Q: The target is the energy transducer TonB from an unclassified Alistipes.

Target sequence: MKSLNVAVLSLLLFAGAAANGRPTAGDPAAPVKTETGKDSVTAKADVLPSFRGGPERLAEYLRVNLRYPKEEVAAGTEGRVVVRMVISKTGEVREPEIVQSLSPACDAEVIRIVRAMPRWKPGKSGGQPVNVYFTLPVTFRLPK

Starting binder: PSAVDVFIAEIPFYNLMGQYGAFKSEGGKRILREFNAEYAKAKTNRERDRVVKKYTRLLIADIAK

Predicted complex (target, then binder):
Amino acid sequence: MKSLNVAVLSLLLFAGAAANGRPTAGDPAAPVKTETGKDSVTAKADVLPSFRGGPERLAEYLRVNLRYPKEEVAAGTEGRVVVRMVISKTGEVREPEIVQSLSPACDAEVIRIVRAMPRWKPGKSGGQPVNVYFTLPVTFRLPK
Amino acid sequence: PSAVDVFIAEIPFYNLMGQYGAFKSEGGKRILREFNAEYAKAKTNRERDRVVKKYTRLLIADIAK
């Protein structure tokens, strides 16, 4: 594990980004856990989690909510961000993590809109809702 | 601006990759590379769907080993 978790941590370690301003030991401590128990997330699900309304509504949510960072437009940046998240057994989106980076600004924007997502339909295993990973590719392409 | 696209046909393949840890495995990495090369050649949604189905089958076979 040659962890350069820095890219993810630069988003989560936002030591100054938490504009709470409160002096407290409860800093938004970056989740610096390198590897935690995989027992909390089911590796296989019989029924995959789904965005309410299916993939078409997911695509619509992204088009409506995701903003192309202005600095990346100016730089001509195009490509794909791939984010992995946990869809909890109650359908909540948790712990998004970039698994394929495009740029810090594009990555941050994807994380923001993923964290703002409404509740999903949870995945199931053996008929029971389970926590399971969902992986989402997002393409940034400039209009021509 | 509507400069962000999601190619719905790719979503199932990427989810299979993620759920089985294939982004980190040698077989998964090879399959992803080959998928990307063929997917880039596809010109229609029908062709894209065919490529996704092909590489989903290959990925499932790799995982089962």
């Amino acid at each position: 594990m040659k962890s350069l978790n820095v890219a993810v941590l630069s988003l989560l370690l936002f030591a100054g980004a938490a504009a709470n301003g409160r002096p407290t030991a409860g800093d938004p401590a970056a989740p610096v856990k390198t590897e935690t128990g995989k027992d909390s997330v089911t590796a296989k699900a019989d029924v995959l989690p789904s965005f309410r309304g299916g993939p078409e509504r997911l695509a619509e949510y992204l088009r409506v909510n995701l903003r192309y960072p202005k600095e990346e437009v100016a730089a001509g940046t195009e490509g794909r961000v791939v984010v992995r998240m946990v869809i909890s057994k109650t359908g909540e989106v948790r712990e998004p993590e970039i698994v394929q980076s495009l740029s810090p600004a594009c990555d941050a924007e994807v994380i923001r809109i993923v964290r703002a997502m409404p509740r999903w339909k949870p995945g199931k295993s053996g008929g029971q809702p389970v926590n399971v990973y969902f992986t989402l590719p997002v393409t940034f392409r400039l209009p021509k | 601006p509507s400069a962000v696209d999601v190619f719905i046909a790719e979503i199932p393949f990427y989810n299979l990759m993620g759920q089985y840890g294939a982004f980190k495995s040698e077989g998964g990495k090879r399959i992803l590379r080959e998928f990307n090369a063929e997917y880039a050649k596809a010109k229609t949604n029908r062709e894209r769907d065919r490529v996704v189905k092909k590489y989903t089958r290959l990925l499932i076979a790799d995982i089962a080993k």

A: Nothing here is measured; every structure and every effect on binding is a model's prediction.

Q: I'm curious whether F23V+K24E leaves the target bound more firmly than the starting binder does.

A: Yes, far more firmly, by prediction. Both changes sit in a binder loop. Phe23 rests against target Thr135, while Val23 has no lasting contact, and neither does Lys24 or Glu24. The pose shifts: binder Phe7 gains target Leu58, Ala59 and Leu62, binder Val4 leaves target Leu66 and Phe140, and binder Ala3 loses a backbone hydrogen bond to target Arg141. Seating Phe7 on that hydrophobic patch may explain the gain, though neither change can be credited alone. This mutant becomes the parent, the design that further changes build on.

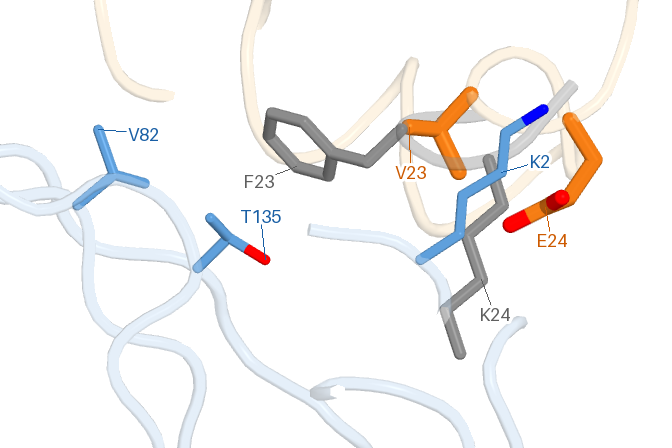
F23V+K24E near target Lys2, Val82 and Thr135, with old side chains gray, new ones orange and target residues blue. Throughout, dashed lines are the polar contacts of just the one model drawn; the text counts only contacts that most of the models share.

Q: Would D49M tighten or loosen the grip on the target?

A: Tighten it, the model predicts. Binder position 49, in helix 3, has no steady contact with the target as either aspartate or methionine. The pose moves, but the contacts don't explain the improvement. The parent now carries F23V+K24E+D49M.

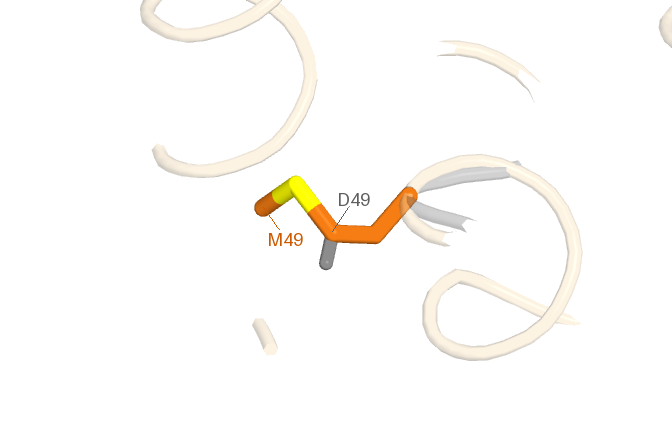
D49M, with the old binder laid onto the new pose and no target residue near enough to draw.

Q: If the binder carried E10I+Q19Y, would its binding get stronger?

A: No, it is expected to weaken, so the parent stays. In binder helix 1, Glu10 grazes target Arg80 and Pro137, and Ile10 grazes only the proline. Binder Gln19 hydrogen-bonds to the backbone of target Tyr133; Tyr19 bonds to that of Ala43 instead and lies against Ala43 and Lys44. As the pose shifts, binder Tyr14 gains packing on target Arg80, but binder Phe7 loses target Pro137 and binder Asn15 loses target Phe134. Those losses may outweigh the new contacts.

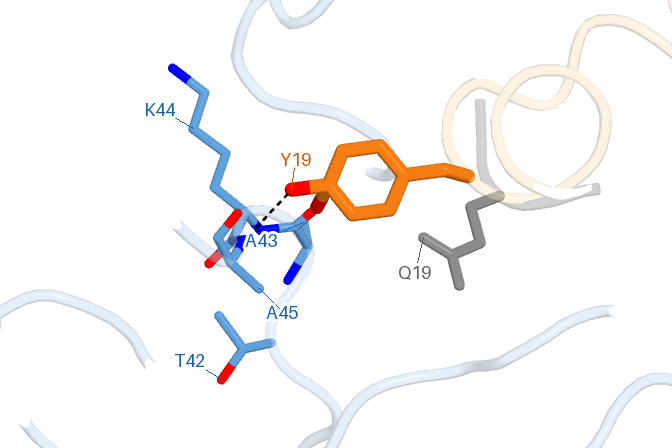
Q19Y beside target Thr42, Ala43, Lys44 and Ala45, with the old binder laid onto the new pose.

Q: Verdict on G18E?

A: Strongly detrimental in the prediction, and not kept. Gly18, in binder helix 1, just brushes target Thr135, and with glutamate the binder cannot be placed reliably. Possibly the helix passes too close to the target's strand to fit a long, charged side chain.

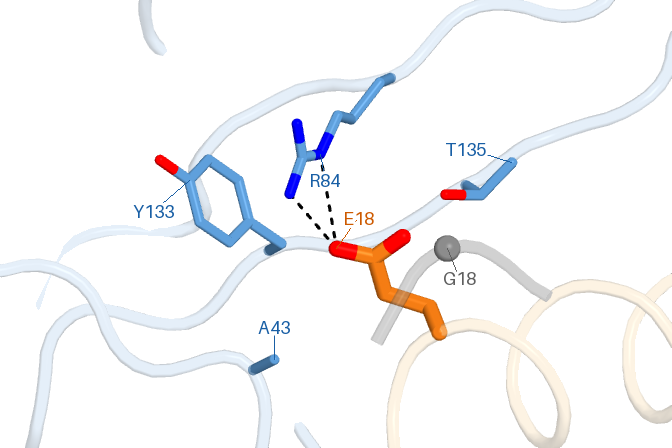
G18E with target Ala43, Arg84, Tyr133 and Thr135.

Q: Does E10D+Y39E leave the target bound more firmly than the parent does?

A: No, far less firmly, as modelled. In binder helix 2, Tyr39 lies against target Arg80, and Glu39 makes a salt bridge there instead. Binder Asp10 keeps a faint touch on target Pro137 but loses Arg80. The shifted binder gains contacts through Ala3, Val4 and Asp5, while its Phe7 leaves target Leu58 and Ala59 and its Val4 also leaves Ala59. A new salt bridge apparently cannot make up for the disruption, and the pair is dropped.

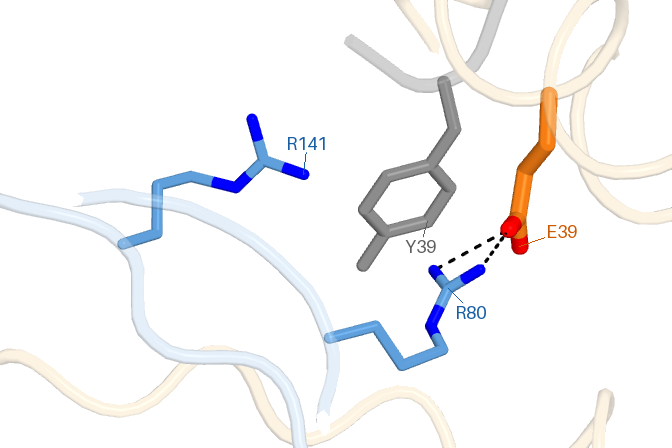
Y39E with target Arg80 and Arg141.

Q: Would F7Y+Y20F tighten or loosen the grip?

A: Loosen it, by prediction, so the parent stands. Binder Phe7, in helix 1, nestles among target Leu58, Ala59, Leu62, Leu136 and Pro137. Tyr7 adds a hydrogen bond to the Pro137 backbone but loses Leu58 and Leu136. Binder residue 20 goes from grazing target Leu13 to resting on Lys44, and the pose shifts. The new hydroxyl may pull ring 7 out of its hydrophobic seat, though Y20F could contribute too.

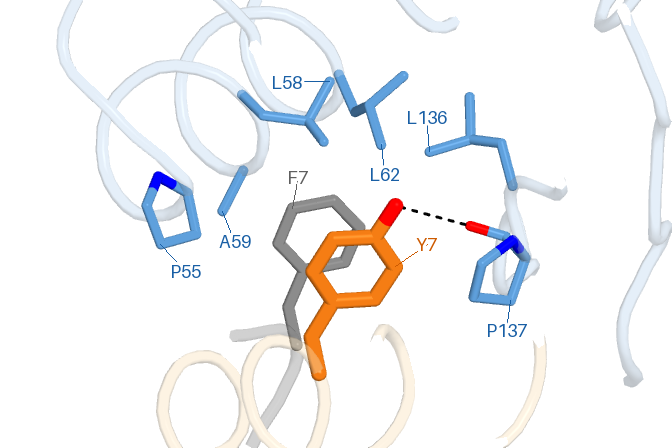
F7Y among target Leu58, Ala59, Leu62, Leu136 and Pro137.

Q: If the binder carried N36Y+Y39Q, would binding get stronger?

A: No, the computed binding weakens sharply, and neither change is kept. In binder helix 2, Asn36 hydrogen-bonds to target Arg80 and Gln100, whereas Tyr36 only leans on Arg80. Binder Gln39 hardly reaches that arginine, which Tyr39 packs against. The pose shifts and binder Phe7 loses target Leu58. This polar part of the target seems to suit the original pairing of a small amide and a ring.

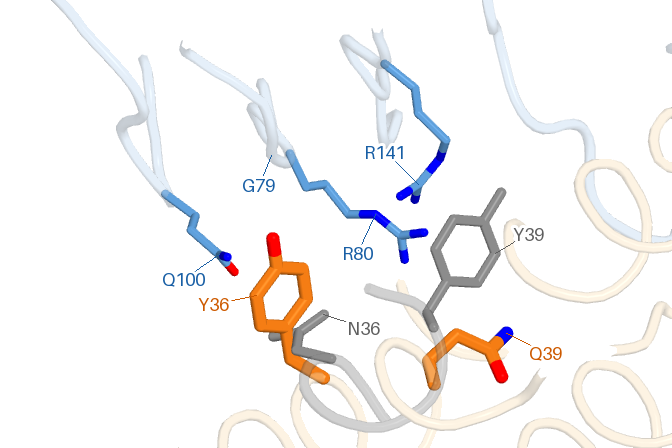
N36Y+Y39Q with target Gly79, Arg80, Gln100 and Arg141.

Q: Verdict on N15M+Y20F?

A: Detrimental, as predicted by the model, so the parent is unchanged. Binder Asn15, in helix 1, sits against target Phe134 and Thr135 and hydrogen-bonds to the Thr135 backbone. Met15 keeps the packing but lacks the amide for that bond. In the shifted pose, binder Phe20 has no lasting contact, where Tyr20 grazes target Leu13. The lost bond is a plausible cause, but this pair doesn't isolate it.

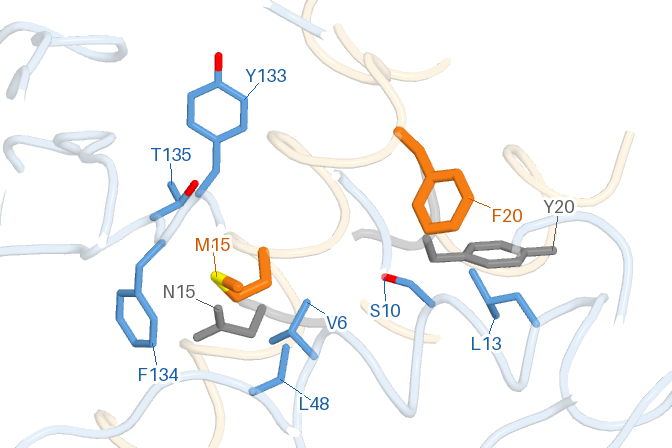
N15M+Y20F with target Leu13, Leu48, Phe134 and Thr135.

Q: I wonder whether N36T holds the target more firmly than the parent.

A: No, less firmly, in the prediction, and it is set aside. Binder Thr36 loses both of Asn36's partners, target Arg80 and Gln100. Binder Glu10 gains a salt bridge to Arg80 as the pose moves, without rescuing it. Since neither threonine nor tyrosine reproduces the hydrogen bonds, asparagine's reach and geometry probably matter.

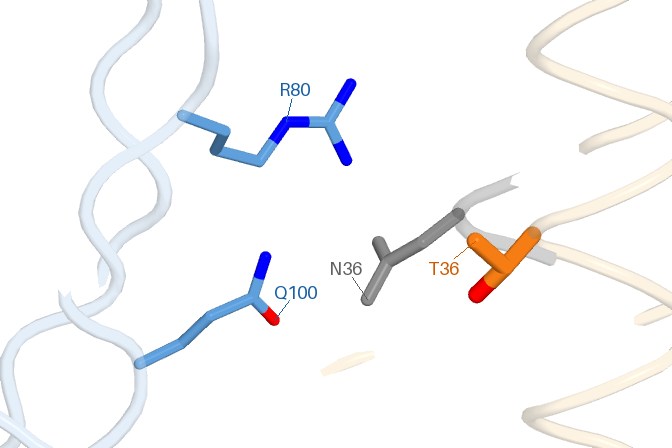
N36T with target Arg80 and Gln100.

Q: Would E10D alone tighten or loosen the grip?

A: Loosen it greatly, the model predicts, so Glu10 stays. Both binder residues only skim target Arg80 and Pro137, yet the mutant adopts a different pose. Aspartate keeps the charge but is shorter and less favorable in a helix, which may matter; the contacts don't explain so large a loss. This change could also account for the result of E10D+Y39E, leaving the effect of Y39E uncertain.

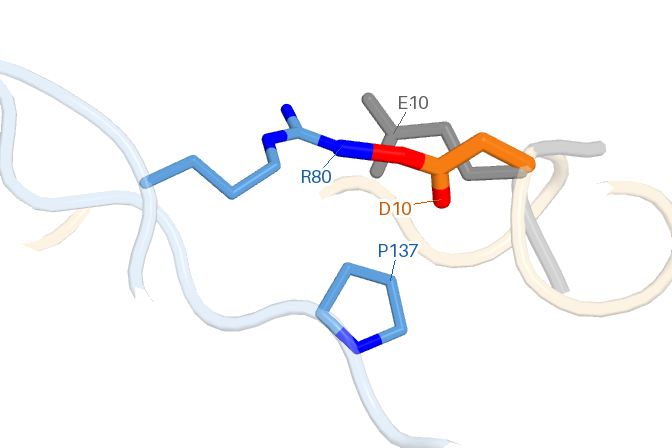
E10D with target Arg80 and Pro137.

Q: With V4A+F7S, would binding get stronger?

A: No, it is predicted to be much weaker, and the parent remains. Binder Ser7 holds none of the hydrophobic patch that Phe7 covers. In the shifted pose, binder residue 4, also in helix 1, trades target Ala59 for Leu66. Replacing a large ring with a small polar group is the likelier cause, although V4A comes with it.

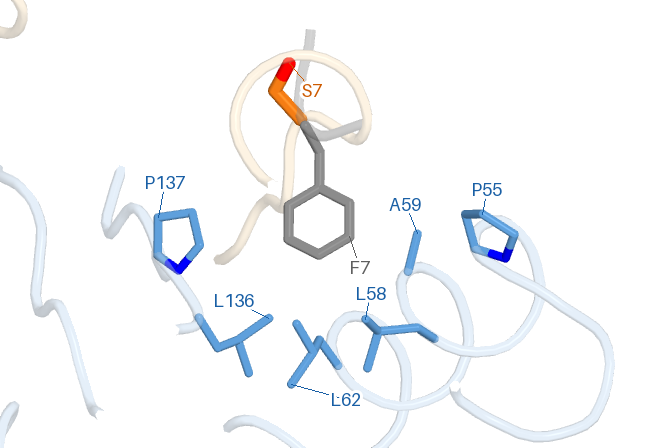
F7S among target Leu58, Ala59, Leu62, Leu136 and Pro137.

Q: Verdict on N15S+L16F?

A: Highly detrimental, as computed, and not carried forward. No trustworthy pose emerges, so the new contacts are unknown. In the parent's helix 1, Leu16 has no steady target contact, while Asn15 bonds to the backbone of target Thr135. Serine may be too short for that bond, but the bulkier Phe16 could also interfere.

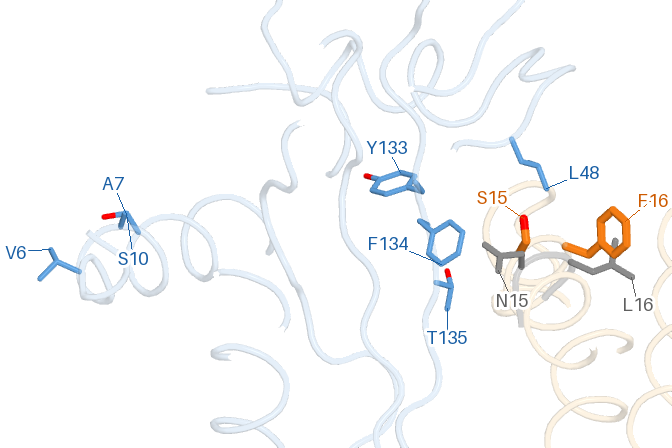
N15S+L16F with target Val6, Ala7, Ser10, Leu48, Phe134 and Thr135.

Q: Does N15I leave the target more firmly bound?

A: No, much less firmly, by prediction, so the parent keeps Asn15. Binder Ile15 merely brushes target Leu11 and Thr135 in a shifted pose, losing the backbone hydrogen bond and the packing on Phe134. This single change shows that the position matters in itself. A branched, nonpolar side chain seems poorly suited to a strand backbone that offers a hydrogen bond.

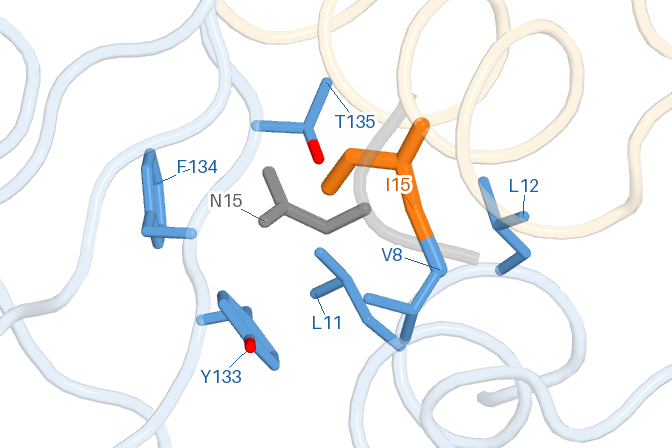
N15I with target Leu11, Tyr133, Phe134 and Thr135.

Q: Would I11N+F35Y tighten or loosen the grip?

A: Loosen it severely, in the model, and the pair is discarded. In the parent, Ile11 of helix 1 rests on target Phe134, and Phe35 of helix 2 lightly touches target Arg80. The mutant has no dependable pose. Putting a polar amide against an aromatic ring probably costs hydrophobic packing, but the two changes can't be separated.

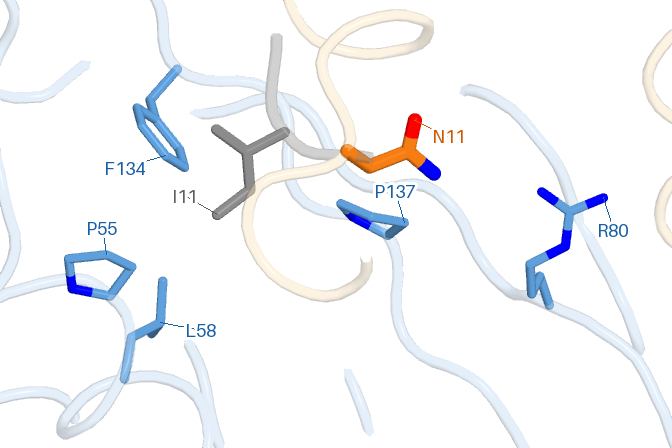
I11N laid onto the earlier design's pose, with target Pro55, Leu58, Phe134 and Pro137.

Q: If the binder carried I8F, would binding strengthen?

A: No, it is expected to weaken, so Ile8 stays. In binder helix 1, both isoleucine and phenylalanine lie against target Pro55 and Glu56. The larger ring finds no new partner, and the contacts alone don't explain the loss.

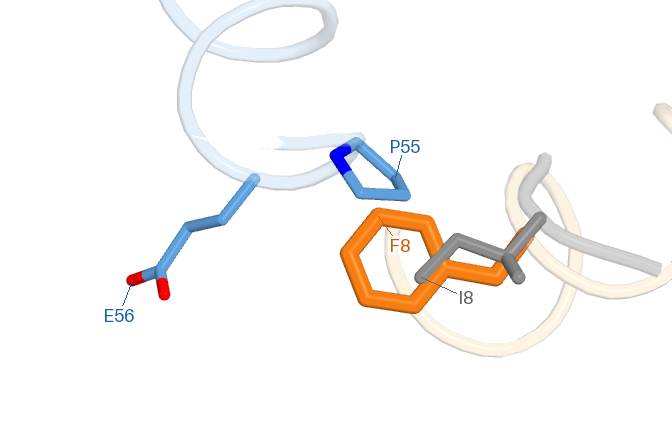
I8F with target Pro55 and Glu56.

Q: Verdict on V23F?

A: Beneficial, by prediction, and this mutant becomes the parent. Val23 in the binder loop has no lasting contact, whereas the restored Phe23 reaches target Val99 and Thr135, plausibly covering their nonpolar surfaces. The pose shifts, and binder Glu10 forms a salt bridge with target Arg80. This hints that the gain from F23V+K24E owes more to K24E, although that change is never examined alone.

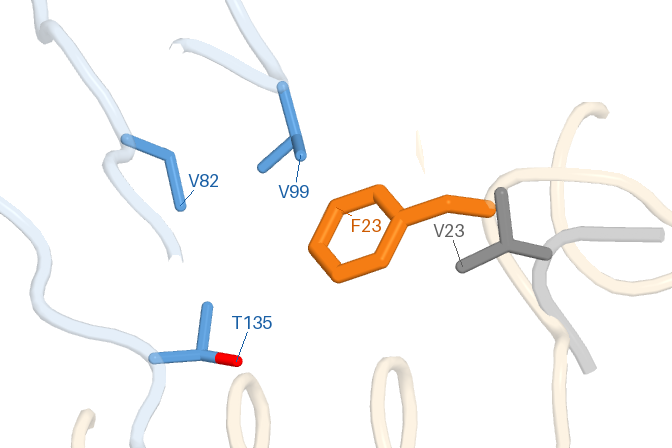
V23F with target Val82, Val99 and Thr135.

Q: I'm curious whether N15A holds the target more firmly than this parent does.

A: No, far less firmly, as modelled, and it is not kept. Binder Asn15 here contacts target Leu48, Phe134 and Thr135 and bonds to the Thr135 backbone. Ala15 retains only a faint touch on Leu48, and the pose shifts. Methionine, serine, isoleucine and alanine all appear in mutants that fare worse, suggesting that asparagine suits this site by both packing and hydrogen bonding.

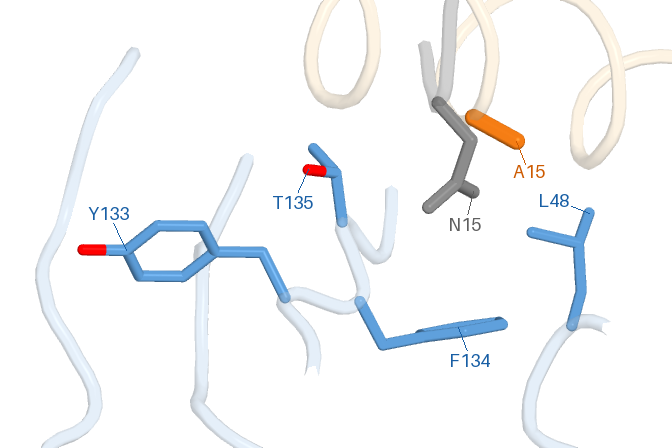
N15A with target Leu48, Tyr133, Phe134 and Thr135.

Q: Which design is best overall?

A: The one carrying K24E+D49M, with position 23 back to phenylalanine. It is predicted to bind far better than the start, and its interface is modelled with confidence, though neither changed residue makes a steady target contact.

Final binder: PSAVDVFIAEIPFYNLMGQYGAFESEGGKRILREFNAEYAKAKTNRERMRVVKKYTRLLIADIAK

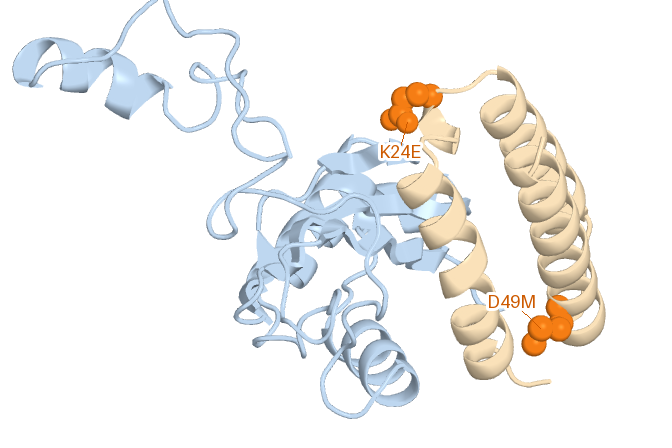
The whole final complex, with the target pale blue, the binder pale orange and the side chains of K24E+D49M as orange spheres.

Q: What does this target want from a binder?

A: The predictions favor an interface carried mainly by binder helix 1. That means phenylalanine at 7 for target Leu58, Ala59, Leu62, Leu136 and Pro137, isoleucine at 8 for target Pro55 and Glu56, and a hydrophobic residue at 11 for target Phe134. Binder Tyr14, never varied, covers target Val82, Thr135 and Pro137 and hydrogen-bonds to Arg80. The clearest preferences in the binder are Asn15 for the backbone of target Thr135, glycine over glutamate at 18, and glutamate over aspartate at 10.

Beyond that helix, they favor binder Phe23 on target Val99 and Thr135, binder Asn36 bonded to target Gln100 and, less certainly, binder Tyr39 against target Arg80. The binder's Glu24 and Met49 are worth keeping, for reasons the contacts don't reveal.

They argue against replacing binder Asn15 or Asn36, against a ring at 8 and, from paired changes only, against added polarity at 7 or 11. A new salt bridge to target Arg80 is no sign of progress by itself, since it also appears in several mutants predicted to bind less well.